Substitutions in a nanobody against a DUF4258 domain-containing protein

The target is a DUF4258 domain-containing protein from a Methanophagales archaeon.

Target sequence: MLTETIVDRFNREIRFTRERWDYIVSKRPIMSEYKNQFIDTIKEPELIKTSVYDPEVVLYYKHFKNILGGKYMVTVIKMNTDRFVLTGYISDRIKEGDVIWRKD

Starting nanobody, numbered sequentially along the chain: QVQLVESGGGLVQAGDSLRLSCAASGRTNSTYLMGWFRQAPGKERERVASINLYADSTDYADSVKGRFTISRDNAKRTLYLQMNTLKPEDTAVYYCAARGLSGRWYWGQGTQVTVSS

Structure prediction before any mutation:
């Protein structure tokens, strides 16, 4: 089975498997059209925030004009003893949470 | 649950250098910021230097820029503060601190730095 590890801009390896992508698409079929933007958001995020719901989760955000007229791609990553993609979605909005990092 | 233990404080003369160390243990993967704070007698605790663990970017208080350098050794889980050209105004208890993804701060017990004229 193919296993994918994505290295983010901070040189951290984030586990992202085909099984996980298939799960994300099964829950949100529109995501199947934007896998490149999903991966790009991990590699080159514009904003990283904490989750108000899970103290081991961070959200990577990047805006794309070519997603439904301009939406954020949101990649949700678990940061415990390992680092792995938990889920992802497209959103109009940036959720509450503390800013961990912002480009510029 | 992050535990922080500082070391390296002491009594030095103005102009001297000193290097502080902070050994981190526990759930350190859940932290995104580490730093050094200091508190002189009768003063409020102030940030001296910090490092963002995601970006490896550093930030310094104006009063220490050019003289102090924060760094870390991830393999040893240790944070350092190199303090050059020390002044009597740098006299304080220095604290290692870490901020978790929950927004919680973890503090060490502190180490005394005394700079005599």
């Amino acid at each position: 089975m193919l296993t994918e590890t994505i290295v983010d801009r901070f040189n951290r390896e984030i586990r992202f498997t085909r099984e996980r992508w298939d799960y994300i698409v099964s829950k949100r079929p529109i995501m199947s059209e934007y896998k490149n933007q999903f991966i790009d958001t991990i590699k080159e995020p514009e904003l990283i925030k904490t989750s108000v719901y899970d103290p081991e989760v961070v959200l990577y955000y990047k805006h794309f004009k070519n997603i439904l007229g301009g939406k954020y791609m949101v990649t949700v990553i678990k940061m415990n003893t390992d680092r792995f993609v938990l889920t992802g979605y497209i959103s109009d909005r940036i959720k509450e949470g503390d800013v961990i990092w912002r480009k510029d | 649950q992050v535990q922080l233990v500082e070391s390296g404080g002491g009594l030095v003369q103005a102009g001297d250098s000193l290097r502080l160390s902070c050994a981190a243990s526990g759930r350190t993967n859940s932290t995104y910021l580490m730093g050094w704070f200091r508190q002189a007698p009768g003063k409020e605790r102030e940030r001296v230097a910090s490092i963002n663990l995601y970006a490896d970017s550093t930030d310094y208080a104006d009063s220490v820029k050019g003289r102090f350098t924060i760094s870390r050794d991830n393999a040893k889980r240790t944070l350092y503060l190199q303090m050059n050209t020390l002044k009597p105004e740098d006299t304080a208890v220095y604290y290692c601190a870490a901020r978790g993804l929950s927004g919680r701060w973890y503090w060490g017990q502190g180490t005394q730095v005394t700079v005599s004229s």

All structures and outcomes here are computed predictions, not measurements, and real binding may differ.

The first round models N52L/S102A, which appears to impair binding relative to the starting design. The pair strips polar groups from CDR2 and CDR3, but neither nanobody is placed reliably on the target, so contacts cannot explain the loss. The starting design remains the parent, the best design so far.

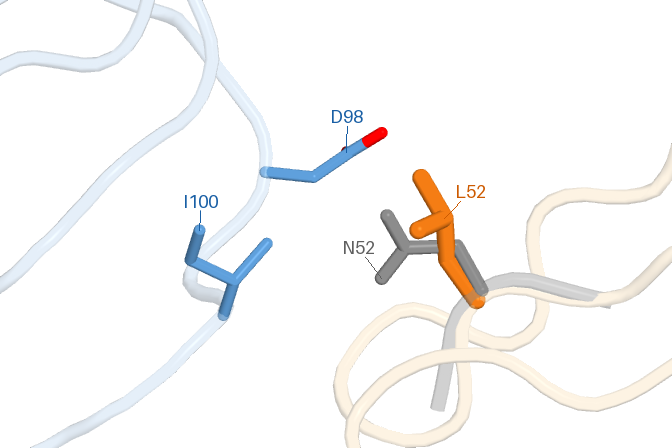
N52L near target D98 and I100, with the old binder laid onto the new pose, the old side chain gray, the new one orange and target residues blue. Throughout, dashed lines are the polar contacts of just the one model drawn; the text follows the consensus of the predictions, so the two can differ.

Next comes Y54K/R99A, and the predicted verdict is a loss. CDR2 trades an aromatic ring for a positive charge while CDR3 gives up an arginine. The pose is still uncertain, and neither substitution is kept.

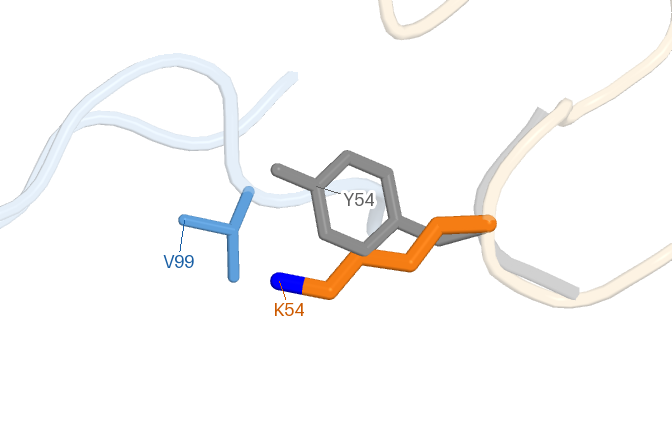
Y54K near target V99, with the old binder laid onto the new pose.

If the binder is given L53H, it is predicted to bind worse. Histidine is more polar than the CDR2 leucine it replaces, but without a dependable pose we cannot tell what either would touch. Leucine stays.

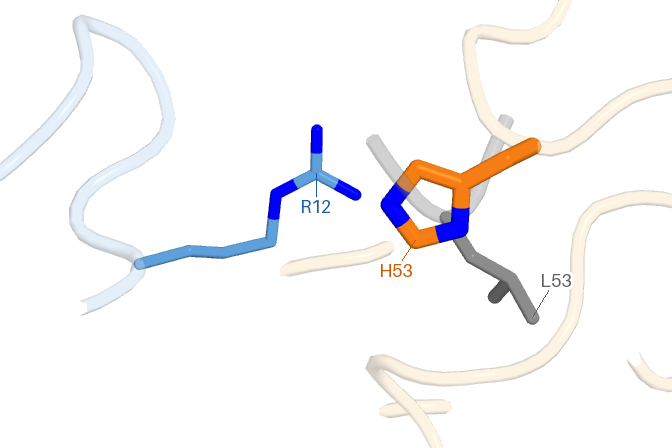
L53H beside target R12.

N29S/Y54F is predicted to leave binding about the same, although a defined pose now appears. In CDR2, F54, which lacks the tyrosine hydroxyl, settles against target F10, R12, I48, M79 and I100, and its backbone hydrogen-bonds to that arginine. S29 in CDR1 only grazes target M79, N80 and T81. The largely hydrophobic patch looks suited to a phenyl ring, but the pair brings no net gain and the parent stands.

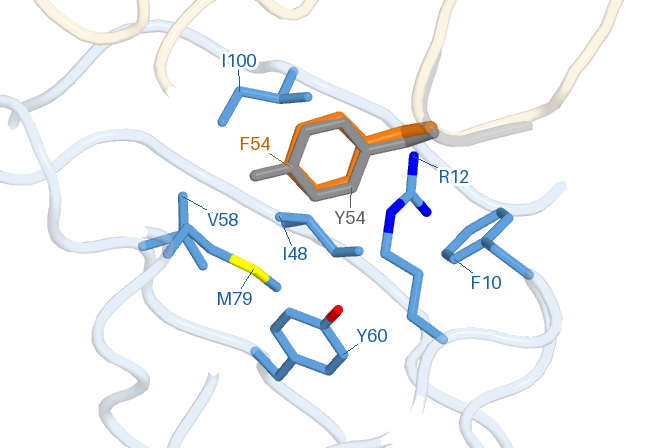
Y54F among target F10, R12, I48, M79 and I100.

As far as predicted binding goes, L53R is detrimental. Like histidine, arginine puts a polar group where the parent has a hydrocarbon. No reliable pose emerges to show why that matters, and the substitution is dropped.

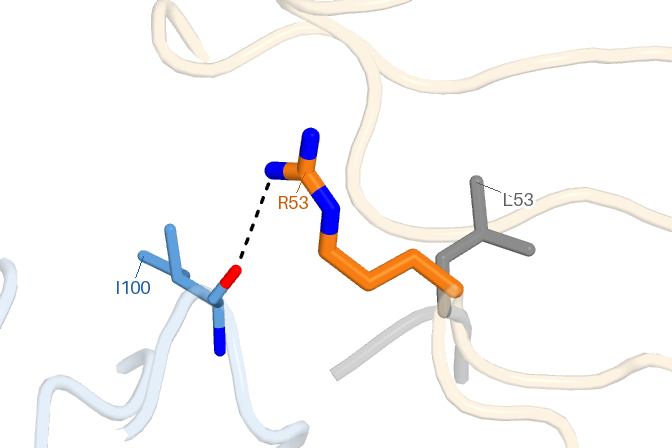
L53R near target I100, with the old binder superposed on the new pose.

Given L53G/Y54R, the variant is expected to fall short of the parent. CDR2 loses hydrophobic surface at two adjacent positions while gaining flexibility and charge. Its placement is unresolved, so the cause is too, and the parent is unchanged.

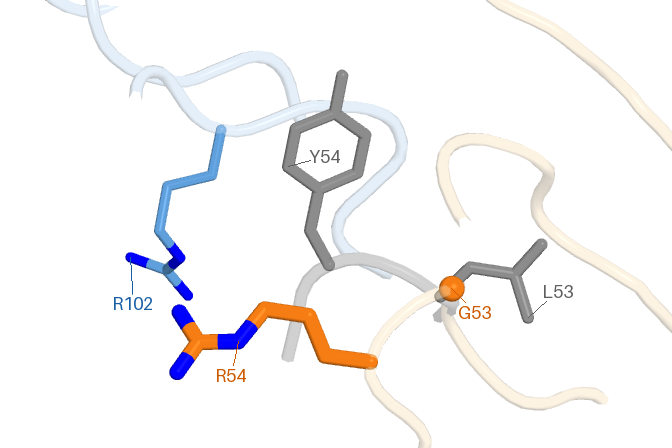
L53G/Y54R near target R102, with the old binder laid onto the new pose.

This round models N29R/Y54H, which appears to weaken binding. CDR1 gains a long cationic side chain and CDR2 a smaller, polar ring. Again there is no trustworthy interface to interpret, and both are discarded.

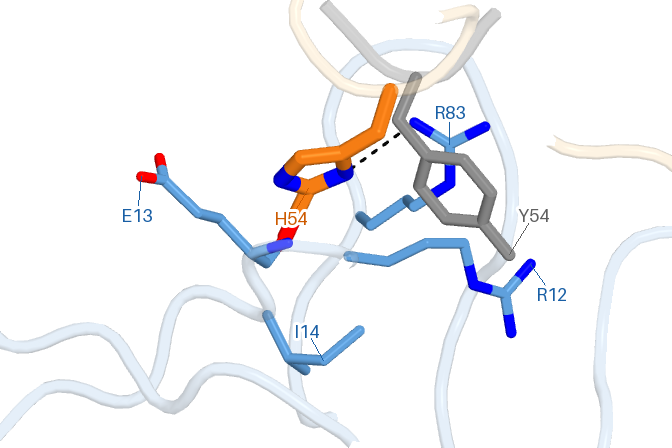
Y54H near target R12, E13, I14 and R83, with the old binder superposed on the new pose.

For Y54F/G103R, the predicted verdict is a large gain. Where the parent has no settled pose, F54 now nestles among target F10, R12, I48, M79 and I100, while R103 in CDR3 lies against target T50, V52 and D98. Arginine offers reach that glycine lacks, and a charge that suits the nearby aspartate. Since Y54F brought no gain alongside N29S, R103 probably contributes, though neither round isolates it. This variant becomes the parent.

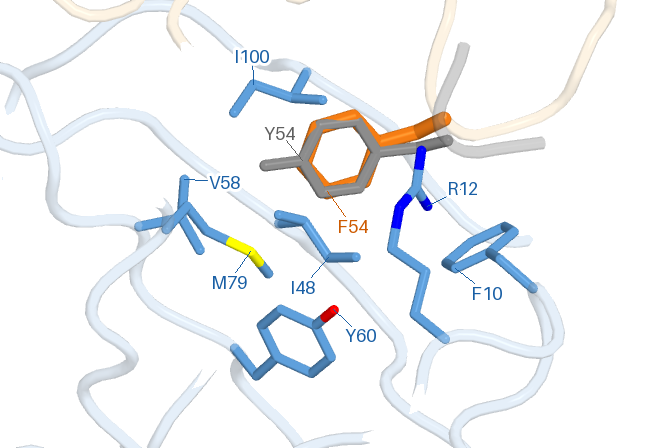
Y54F surrounded by target F10, R12, I48, V58, Y60, M79 and I100.

With F54T/R103N, the binder is expected to bind far worse. Both side chains become shorter, and the defined pose disappears. Presumably threonine cannot cover the hydrophobic patch, or asparagine cannot span target T50, V52 and D98, or both. The parent keeps F54 and R103.

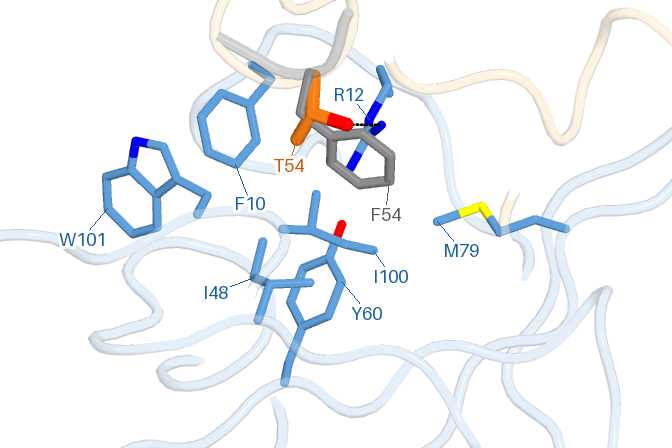
F54T facing target F10, R12, I48, M79 and I100.

L53F makes the binder a poorer one in the prediction. L53 hydrogen-bonds through its backbone to target R12, whereas F53 holds no consistent contact. Binder F54 picks up target V58 and Y60, and binder A55 leans on target W101, but Y32 in CDR1 loses its packing against target T50 and D98. The larger ring seems to shift the binder at a cost the new contacts do not repay, so L53 stays.

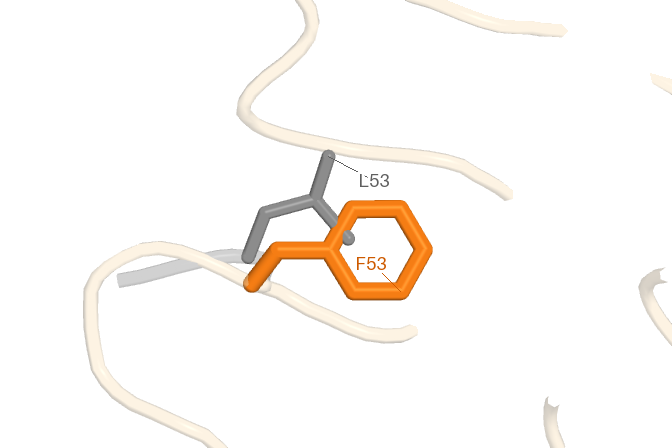
L53F, with no target residue close enough to be drawn.

For modeled binding, A55L is strongly detrimental. This CDR2 alanine only brushes target F10 and W101, and with leucine the binder can no longer be placed with confidence. Those aromatic neighbors might seem to invite a larger hydrophobe, but leucine's bulk may fit poorly here. It is not kept.

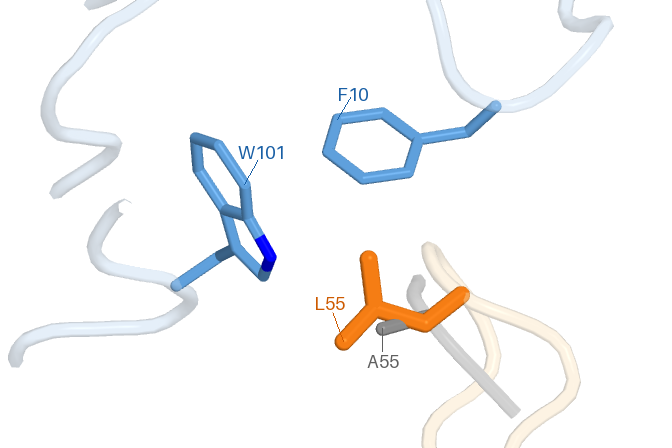
A55L beside target F10 and W101.

Given R27Q/Y32K, the variant is expected to fall far below the parent. In CDR1, R27 forms a salt bridge with target E56, while Y32 rests on target T50, D98 and I100 and hydrogen-bonds to that aspartate. Glutamine removes the charge, lysine removes the ring and hydroxyl, and the pose becomes uncertain. Either could be responsible, and both are rejected.

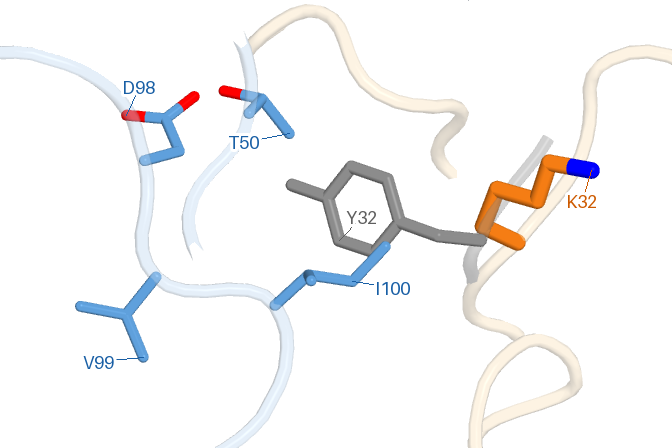
Y32K near target T50, D98, V99 and I100.

Modeled next is A55D, which appears to enhance binding. Where alanine hardly reaches target F10 and W101, aspartate sits against both and hydrogen-bonds to the tryptophan, presumably at its indole NH. Since leucine fared badly here, the benefit probably comes from a compact hydrogen-bond acceptor more than from added size. D55 joins the parent.

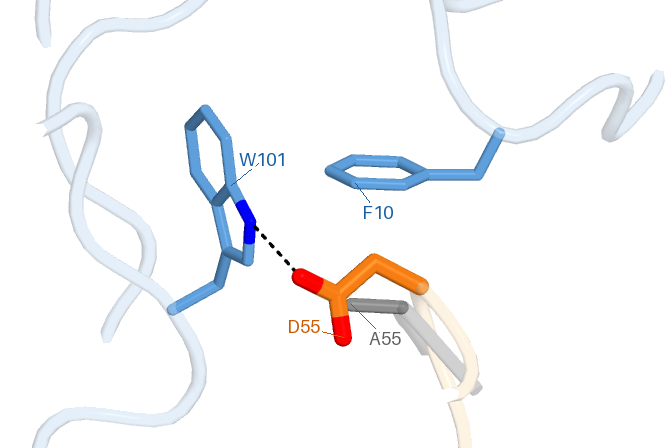
A55D beside target F10 and W101.

For G100A/S102D in CDR3, the computed verdict is a gain. The contacts do not explain it: binder position 100 has no persistent partner before or after, position 102 still just skims target P55, and binder Y32 loses its packing against target D98. Alanine might restrain the loop, but its effect cannot be separated from that of the aspartate. Both are carried forward.

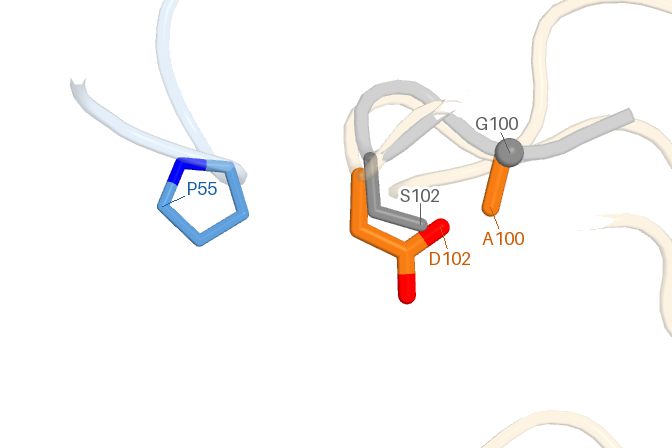
G100A/S102D with target P55.

If the parent is given F54Y, it is predicted to bind far worse. Tyrosine keeps most of the ring's neighbors, reaches target W101 and hydrogen-bonds to target R12, but loses target M79, which binder L101 now touches. The backbone bond from binder L53 to target R12 also goes, as does the packing of binder D55 against target F10. Only a hydroxyl has been added, so accommodating it in this hydrophobic site seems to unseat the neighboring CDR2 residues. F54 stays.

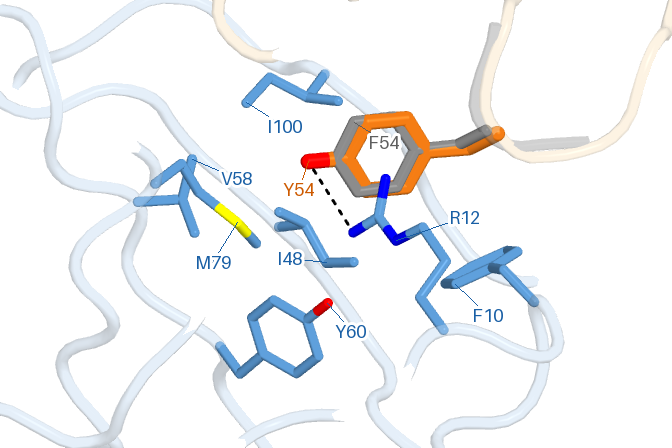
F54Y among target F10, R12, I48, M79 and I100.

F54S/D55G is predicted to make binding much weaker. It removes both the ring that covers the hydrophobic patch and the carboxylate beside target W101, and no dependable pose survives. The small replacements probably leave CDR2 too little to grip with, and the parent is retained.

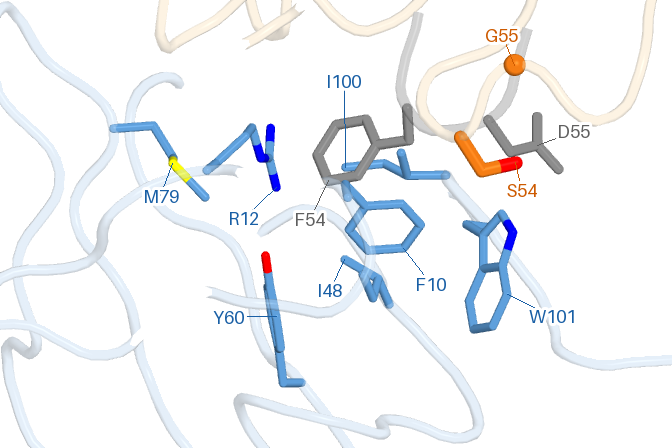
F54S/D55G facing target F10, R12, I48, M79, I100 and W101.

As far as predicted binding goes, D55T/R103G is strongly detrimental. T55 still lies against target F10 and W101 but lacks the hydrogen bond, and G103 gives up the contacts with target T50, V52 and D98. A new contact between binder L101 and target M79 evidently does not compensate. The loss cannot be divided between the substitutions, and neither is kept.

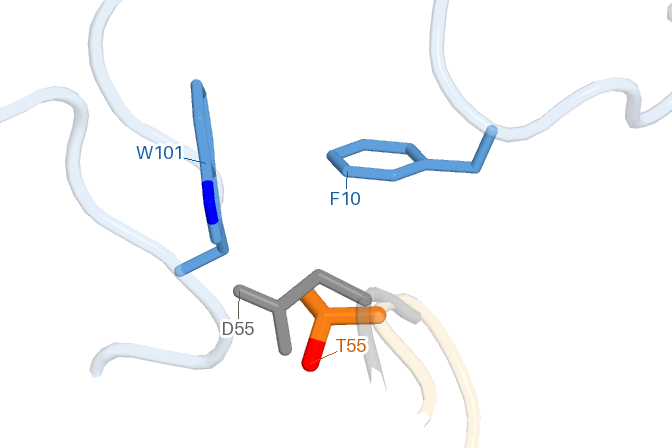
D55T beside target F10 and W101.

The best design overall carries Y54F/A55D/G100A/S102D/G103R. It has a confidently modeled interface and is predicted to bind far better than the start.

Final sequence: QVQLVESGGGLVQAGDSLRLSCAASGRTNSTYLMGWFRQAPGKERERVASINLFDDSTDYADSVKGRFTISRDNAKRTLYLQMNTLKPEDTAVYYCAARALDRRWYWGQGTQVTVSS

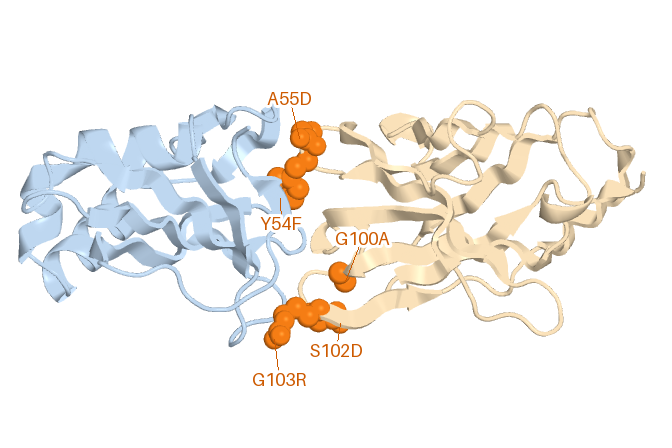
The whole final complex, with the target pale blue, the binder pale orange and side chains that differ from the start as orange spheres.

The predictions most clearly favor phenylalanine at binder position 54, set against target F10, R12, I48, M79 and I100. Beside it they favor a compact acceptor, D55, for target W101, and leucine at 53, whose backbone bonds to target R12. Binder N52 adds a hydrogen bond to the backbone of target I100.

Around this CDR2 core, the favored design meets acidic target residues with arginines: R27 pairs with target E56, R99 pairs with target D98, and R103 lies across target T50, V52 and D98. Binder Y32 rests on target T50 and I100 and bonds to D98, binder L101 covers target E56 and V58, and binder N29 bonds to the backbone of target N80. None of these positions was varied alone, and binder A100 and D102 are supported only as a pair.

The predictions argue against a hydroxyl on the ring at binder position 54, leucine at 55, and phenylalanine, histidine or arginine at 53. They also disfavor every tested combination that puts a small or polar residue at 54, shortens R103, or removes R27 and Y32 together.